Q: The target is a STAS domain-containing protein from Actinomycetes: MTIEWNYTVQGRIAVLSVTGYLGPDAVRRFTGAIGWVAARDSGPVILDLTDLRGWSAEGQQAITEAARHLADAGRTLELAAIPADGSLVPTADCPPIPVHADLAAALIAHPAGSRD

The starting binder is a nanobody: QVQLVESGGGLVQTGDSLRLSCAASGRTISDYFMGWFRQAPGKERELVAAILAFDDPTYYADFAKGRFTISRDNAKNMLYLRMSSLKPEDTAVYYCAASLDFWSLLYPLSGIYWGQGTQVTVSS

In silico complex, binder last:
Amino acid sequence: MTIEWNYTVQGRIAVLSVTGYLGPDAVRRFTGAIGWVAARDSGPVILDLTDLRGWSAEGQQAITEAARHLADAGRTLELAAIPADGSLVPTADCPPIPVHADLAAALIAHPAGSRD
Amino acid sequence: QVQLVESGGGLVQTGDSLRLSCAASGRTISDYFMGWFRQAPGKERELVAAILAFDDPTYYADFAKGRFTISRDNAKNMLYLRMSSLKPEDTAVYYCAASLDFWSLLYPLSGIYWGQGTQVTVSS
Repeated sequence: MTIEWNYTVQGRIAVLSVTGYLGPDAVRRFTGAIGWVAARDSGPVILDLTDLRGWSAEGQQAITEAARHLADAGRTLELAAIPADGSLVPTADCPPIPVHADLAAALIAHPAGSRD
Repeated sequence: QVQLVESGGGLVQTGDSLRLSCAASGRTISDYFMGWFRQAPGKERELVAAILAFDDPTYYADFAKGRFTISRDNAKNMLYLRMSSLKPEDTAVYYCAASLDFWSLLYPLSGIYWGQGTQVTVSS
């Protein structure tokens, strides 16, 4: 089982939508996708997980590594609609990863990027 | 360990086209994220283009969009960069790069395998 992904820009906010299951076999494709998005944009990145069925430990690690890389570049990774029982447990060195109930809530949190 | 050897550079005129090649050995390139970088005199090395896994989109830097095309041939273990409408500001050493971690291509730390580079010089 792997993932599919789609990229959109809403205002100035990059949105990466991921579907399927983020297990060990999907990490390579996910890392490519989020890195590709990061290379195209300089603002915050919203990871929309509305249609994601779940993730493995490796998938969660890939998400936290992406947050770390974005933070090193002065950017924020934010999650929308994390899967059931998919809570993040950040380490002391992990940057903050805001989590929103859904994509609409995440976009409202960034009015400067879409409607300001 | 993958070894990378670039070729195809040279002296060309403004407006010319050129195809760079990168021969990989030791490992198959399908196992890696692959990219082309360039470094002009006195400037930092910068990403030109990258190939993602599967049928995912390729990445191009703004200066490369519409002029450069990255491609690979897994059967020949080759990566290519076709450059068209070349300008003097494209003058640089061009490097082939491979990494198991795509983030390393964006934020180079360790784990990148580099070729030795091939010089491209575009005269006016």

Where does it sit?

A: On a mostly helical face. Target G32, G35 and W36 form the middle, with W5, R28 and R29 toward one side and H69 toward the other. Nanobody numbering is sequential, not an antibody scheme. All structures and effects here come from prediction, not measurement.

Q: Trial 1 makes the binder replacements L52I and L100D. L52 in CDR2 rests on target G32 and W36, while L100 in CDR3 has no steady partner. What happens?

A: Predicted affinity decreases sharply, so the start remains the incumbent, the best design so far. The binder cannot be placed reliably, which leaves no contacts to explain the loss.

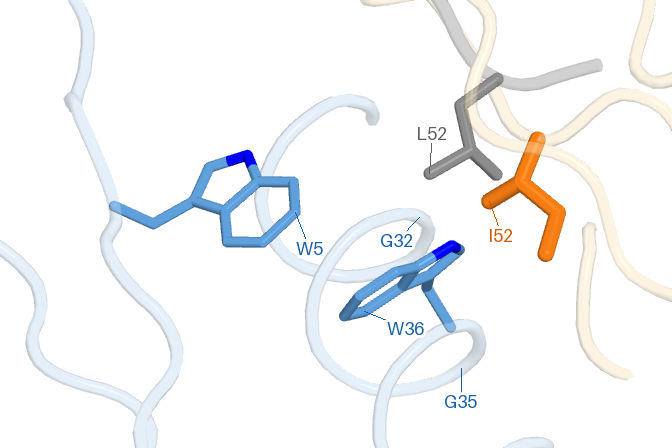
L52I near target W5, G32 and W36, with the old side chain gray, the new one orange and target residues blue. The close-ups each come from a single predicted structure, whose polar contacts are dashed; the text counts only contacts that most of the models share.

Q: Trial 2 combines F33Y, P57W and W103L. F33 touches target R28 and G32, P57 touches W5 and W36, and W103 spans T31, I34, G35, A38, A66 and H69.

A: It scores far below the incumbent, with no dependable pose. Leucine may be too small for tryptophan's broad patch, though the other replacements could contribute.

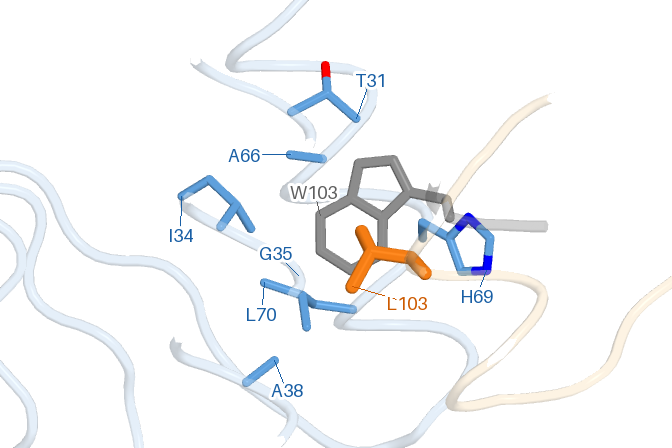
W103L among target I34, A38, A66 and H69.

Q: Trial 3 pairs P57F, at the contact with target W5 and W36, with L100D at the unengaged leucine.

A: A predicted gain makes this the incumbent. F57 keeps both tryptophan contacts, and D100 forms a salt bridge and a backbone hydrogen bond with target R28. Binder D55 also takes over from D56 against target W5 and R29. Added aromatic surface and charge pairing may both help.

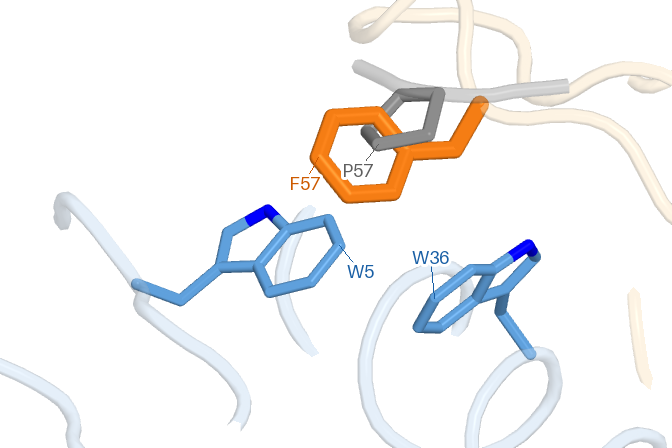
P57F beside target W5 and W36.

Q: Trial 4 tries F33H, F57P and Y107K. F33 now lies on target G32, F57 lies on the two tryptophans, and Y107 grazes H69 and A73.

A: Predicted affinity decreases. H33 hydrogen-bonds to the backbone of target R28, P57 meets both tryptophans, and K107 brushes D72. Binder D100 loses its hydrogen bond and W103 leaves target T31, which may account for the drop, along with the lost phenyl ring at 57.

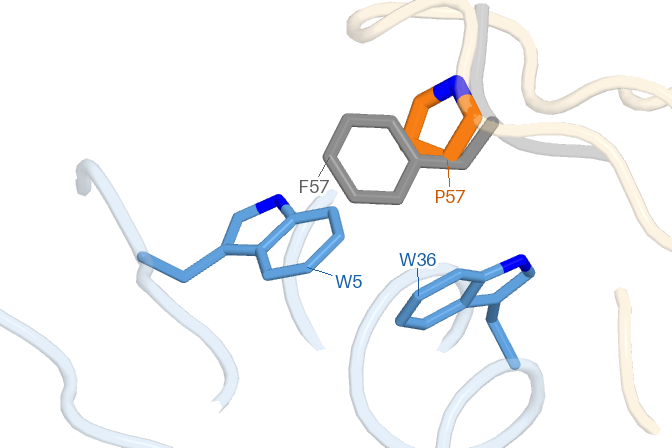
F57P beside target W5 and W36.

Q: What about trial 5, Y59N with Y107F? Y59 leans on target A39, and Y107 only skims the surface.

A: Predicted affinity is about unchanged, and the incumbent stays. N59 touches target W36 and A39 and hydrogen-bonds to the W36 backbone, while F107 settles against H69. These extra contacts bring no evident net benefit.

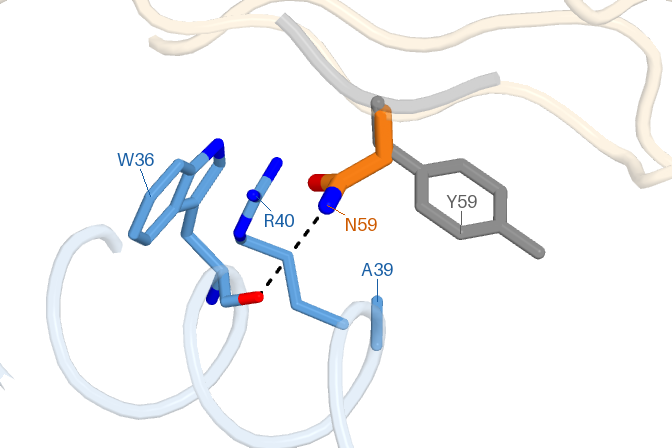
Y59N near target W36, A39 and R40.

Q: Trial 6 brings L52S, D55Y and F57M. All three old residues touch target W5. L52 also meets G32 and W36, F57 meets W36, and D55 pairs with R29.

A: The predicted loss is large, and the placement uncertain. Thinning the hydrophobic cover while removing a salt bridge plausibly undermines CDR2.

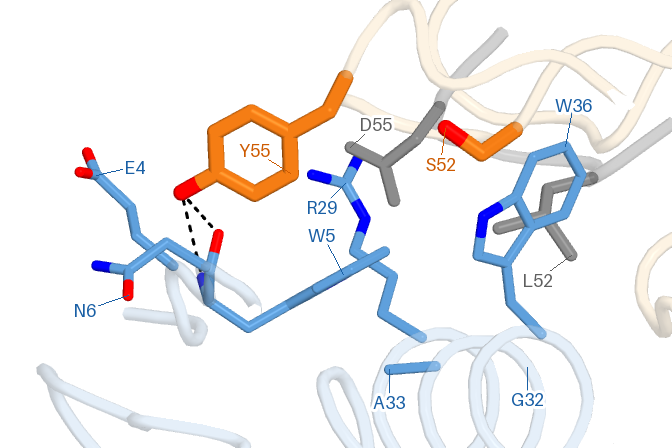
L52S and D55Y near target W5, R29 and W36.

Q: Trial 7 shrinks two aromatics: F57A at the target's tryptophan pair, and W103F on the patch reaching from T31 to H69.

A: This scores below the incumbent. A57 still meets both tryptophans, but F103 misses target A38 and A66, and binder F102 slips off G32. The smaller ring probably fills its site less well.

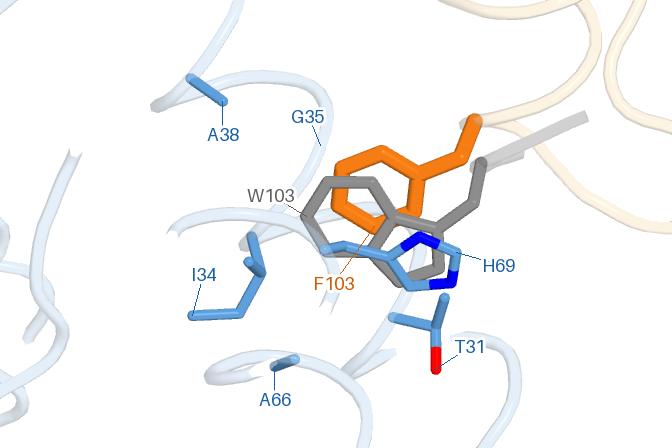
W103F among target I34, A38, A66 and H69.

Q: Trial 8 is D55R with F102P. D55 bonds to target W5 and R29, and F102 covers G32, G35 and W36.

A: Together they are predicted to diminish binding greatly, and no reliable pose emerges. Arginine may repel target R29, and proline lacks a flat ring to lay over the helix where glycines leave it exposed.

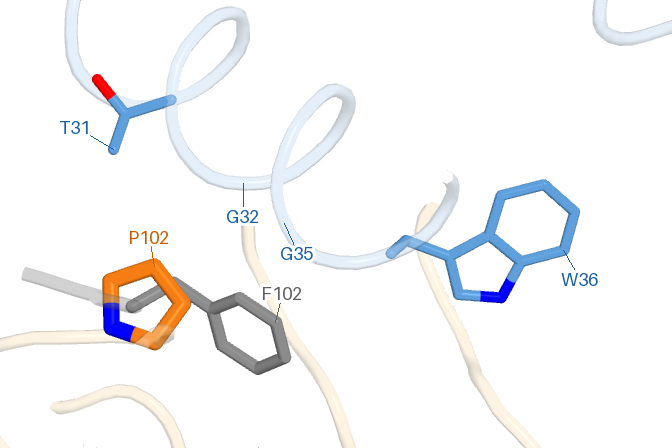
F102P over target G32, G35 and W36.

Q: Trial 9 uses D55Y, D100W and F102N. The aspartates pair with target R29 and R28, and F102 covers the glycines.

A: Predicted affinity decreases steeply. The new contacts are uncertain, but losing both salt bridges and the central ring is a likely cause.

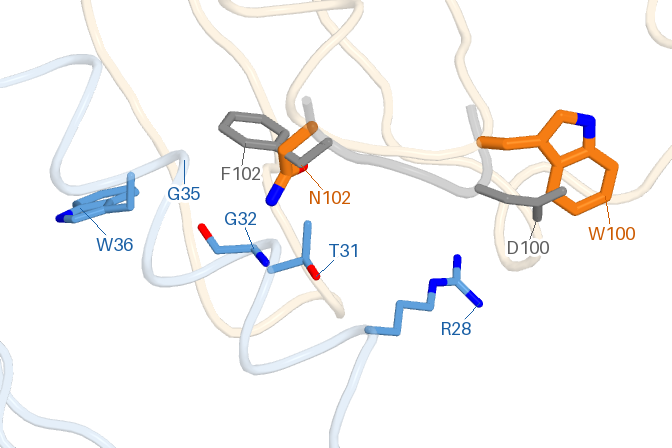
F102N and D100W near target R28, G32 and G35.

Q: Trial 10 has S99T and Y107K. S99 just reaches target R28, as Y107 does H69 and A73.

A: It scores above the incumbent and takes its place. T99 still grazes target R28, K107 brushes H69 and D72, and binder F102 gains contact with T31. Lysine may suit the acidic D72, though its effect is not isolated.

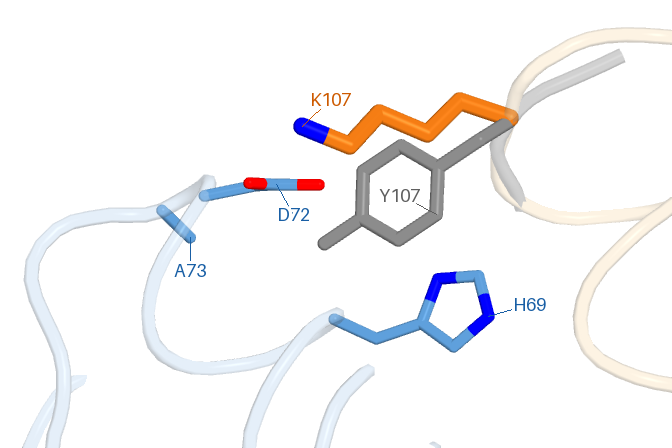
Y107K near target H69, D72 and A73.

Q: Trial 11 introduces F33Y, T58D and F102D. F33 touches target G32, T58 makes a backbone hydrogen bond to W36, and F102 covers T31, G32, G35 and W36.

A: There is a large predicted loss, without a trustworthy pose. Burying a charge against the target's glycines would probably be costly.

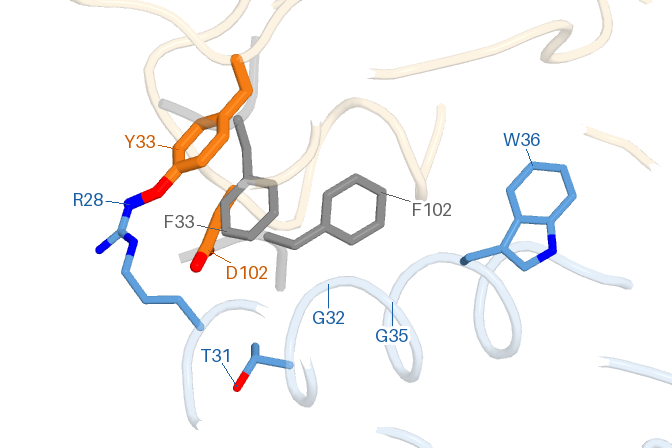
F102D and F33Y near target R28, G32 and W36.

Q: Trial 12 couples T58L, at that backbone bond to target W36, with W103F on the broad helical patch.

A: The pair scores far below the incumbent and cannot be placed with confidence. Both designs carrying F103 lose ground, suggesting that tryptophan matters, although T58L may add its own cost.

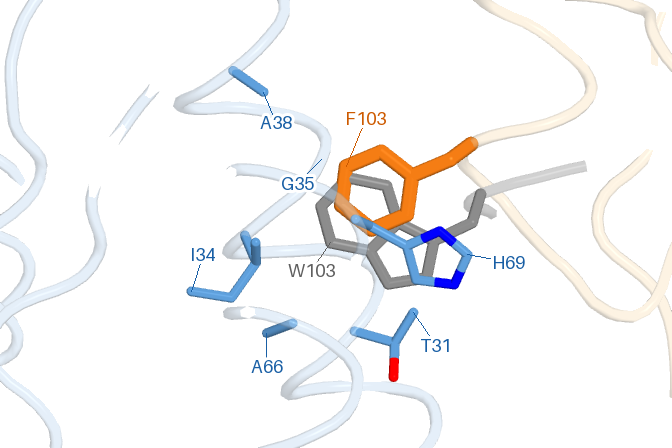
W103F facing target T31, I34, A66 and H69.

Q: Trial 13 makes F54I, D55S and F102N. F54 lies against target R28 and R29, D55 bonds to W5, and F102 sits over the glycines.

A: Predicted affinity decreases greatly, with no clear binding arrangement. Stripping two rings from the target helix may remove too much packing.

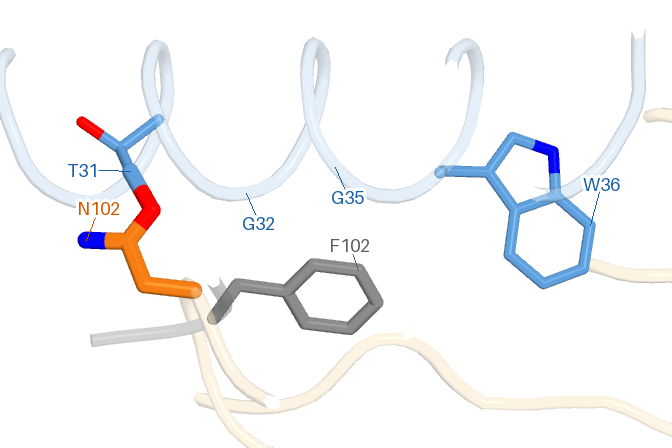
F102N over target T31, G32, G35 and W36.

Q: How does trial 14 fare, with Y32D and D100Q? Binder Y32 grazes target R28, while D100 forms a salt bridge with it.

A: It brings a predicted loss. D32 stays marginal, and Q100 keeps the backbone hydrogen bond but lacks the salt bridge. That suggests the charge at 100 is useful.

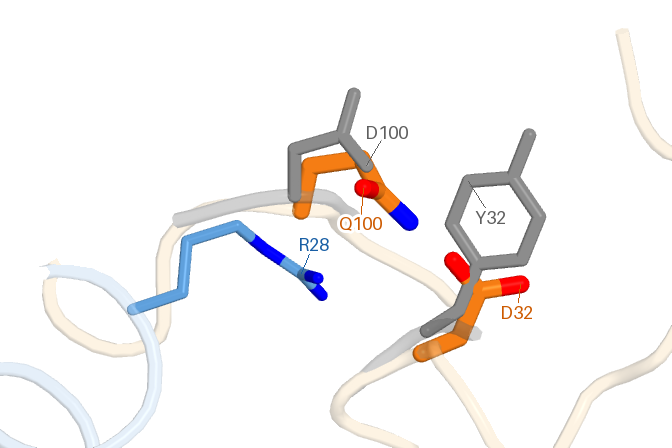
D100Q and Y32D around target R28.

Q: Trial 15 joins Y32W, at that light contact, with L52V, where leucine meets target W5, G32 and W36.

A: It scores far below the incumbent. W32 only skims target R28, and V52 keeps G32 and W36 but loses W5. Valine may be too short.

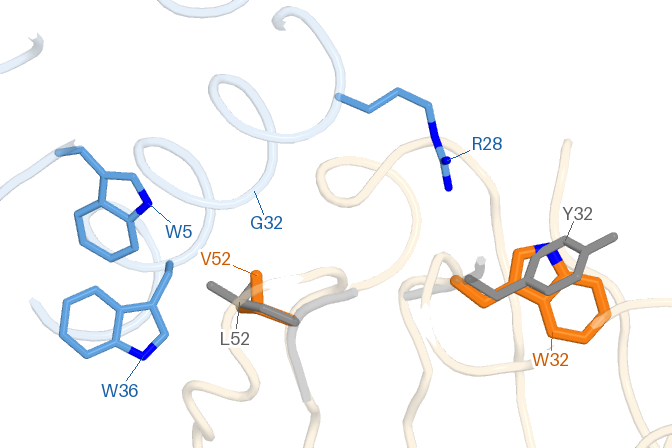
L52V and Y32W near target W5, R28 and W36.

Q: Trial 16 combines F33H, L52I and P108L. F33 touches target G32, L52 touches W5, G32 and W36, and P108 has no regular partner.

A: These are predicted to boost binding, giving a new incumbent. H33 rests on target R28 and hydrogen-bonds to its backbone and to T31. I52 keeps W5 and G32, while L108 stays unengaged. Binder F102 and K107 gain hydrogen bonds to target T31 and H69 respectively, though D100 loses its own to R28. The added polar contacts may explain the gain, but no single replacement can be credited.

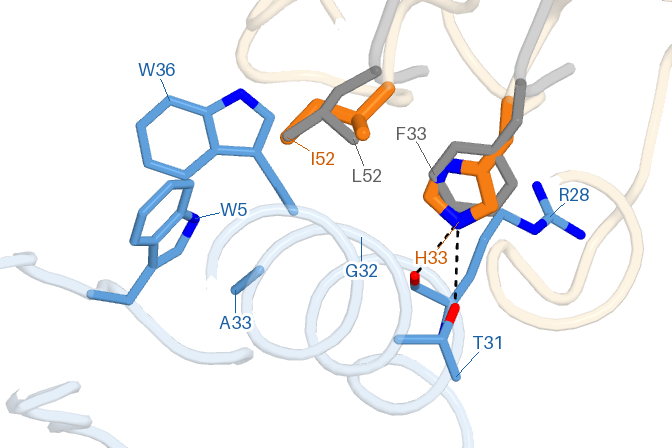
L52I and F33H near target W5, R28, T31 and G32.

Q: Trial 17 is F54S with F102I. F54 flanks target R28 and R29, and F102 covers T31, the glycines and W36.

A: A large predicted loss follows, and the pose is unresolved. Hydrophobicity alone may not suffice at 102, but losing F54 clouds that inference.

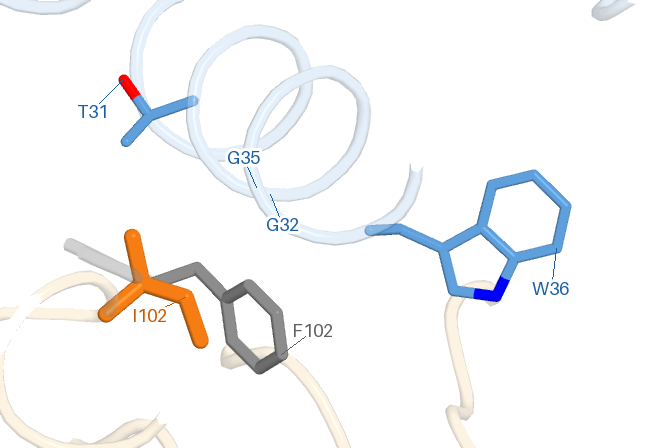
F102I over target G32, G35 and W36.

Q: Trial 18 tries T58D and L109K. T58 bonds to target W36, and L109 lightly touches H69.

A: Predicted affinity decreases. D58 preserves the backbone bond and K109 finds no lasting partner, so the contacts explain little.

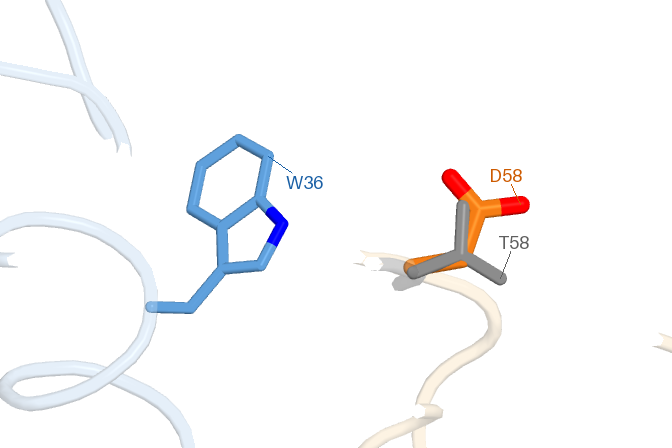
T58D beside target W36.

Q: Trial 19 pairs D55T with D101E. D55 hydrogen-bonds to target W5 and pairs with R29, while D101 grazes T31.

A: It scores far below the incumbent, with no credible placement. Threonine cannot supply the salt bridge, a plausible cause, although the longer E101 might also disturb CDR3.

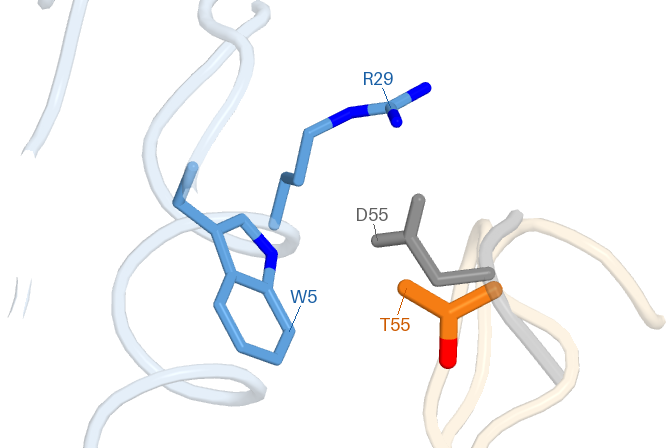
D55T beside target W5 and R29.

Q: Which design is best overall?

A: The one from trial 16, with predicted affinity far above the start. It carries F33H, L52I, P57F, S99T, L100D, Y107K and P108L: QVQLVESGGGLVQTGDSLRLSCAASGRTISDYHMGWFRQAPGKERELVAAIIAFDDFTYYADFAKGRFTISRDNAKNMLYLRMSSLKPEDTAVYYCAATDDFWSLLKLLSGIYWGQGTQVTVSS

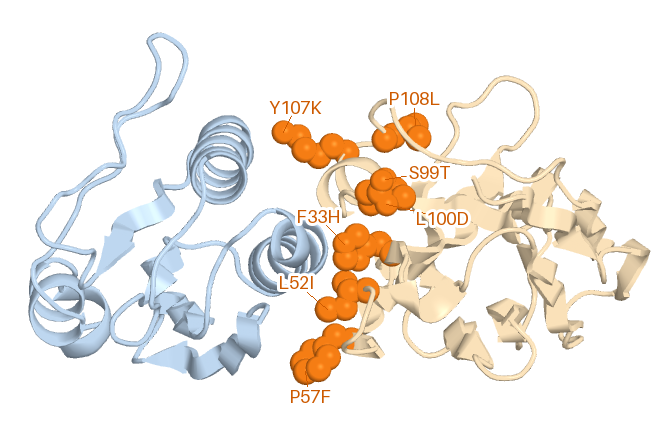
The final complex, with the target pale blue, the binder pale orange and the changed side chains as orange spheres.

Q: What does this target want from a binder?

A: The predictions favor an aromatic core: binder F102 over the target's glycines, W103 reaching A38 and A66, and F57 on W5 and W36, supported by leucine or isoleucine at 52. Around it they favor complementary charges, with binder D55 and D100 facing target R29 and R28, and K107 facing D72. Binder F54 lies along the arginines, and H33 adds hydrogen bonds.

They disfavor designs that shrink the core side chains, put polar residues at 102, or remove either aspartate. These preferences are inferred from combined replacements, and context matters: L52I and L100D bring a large predicted loss together in the starting nanobody, yet both belong to the best design.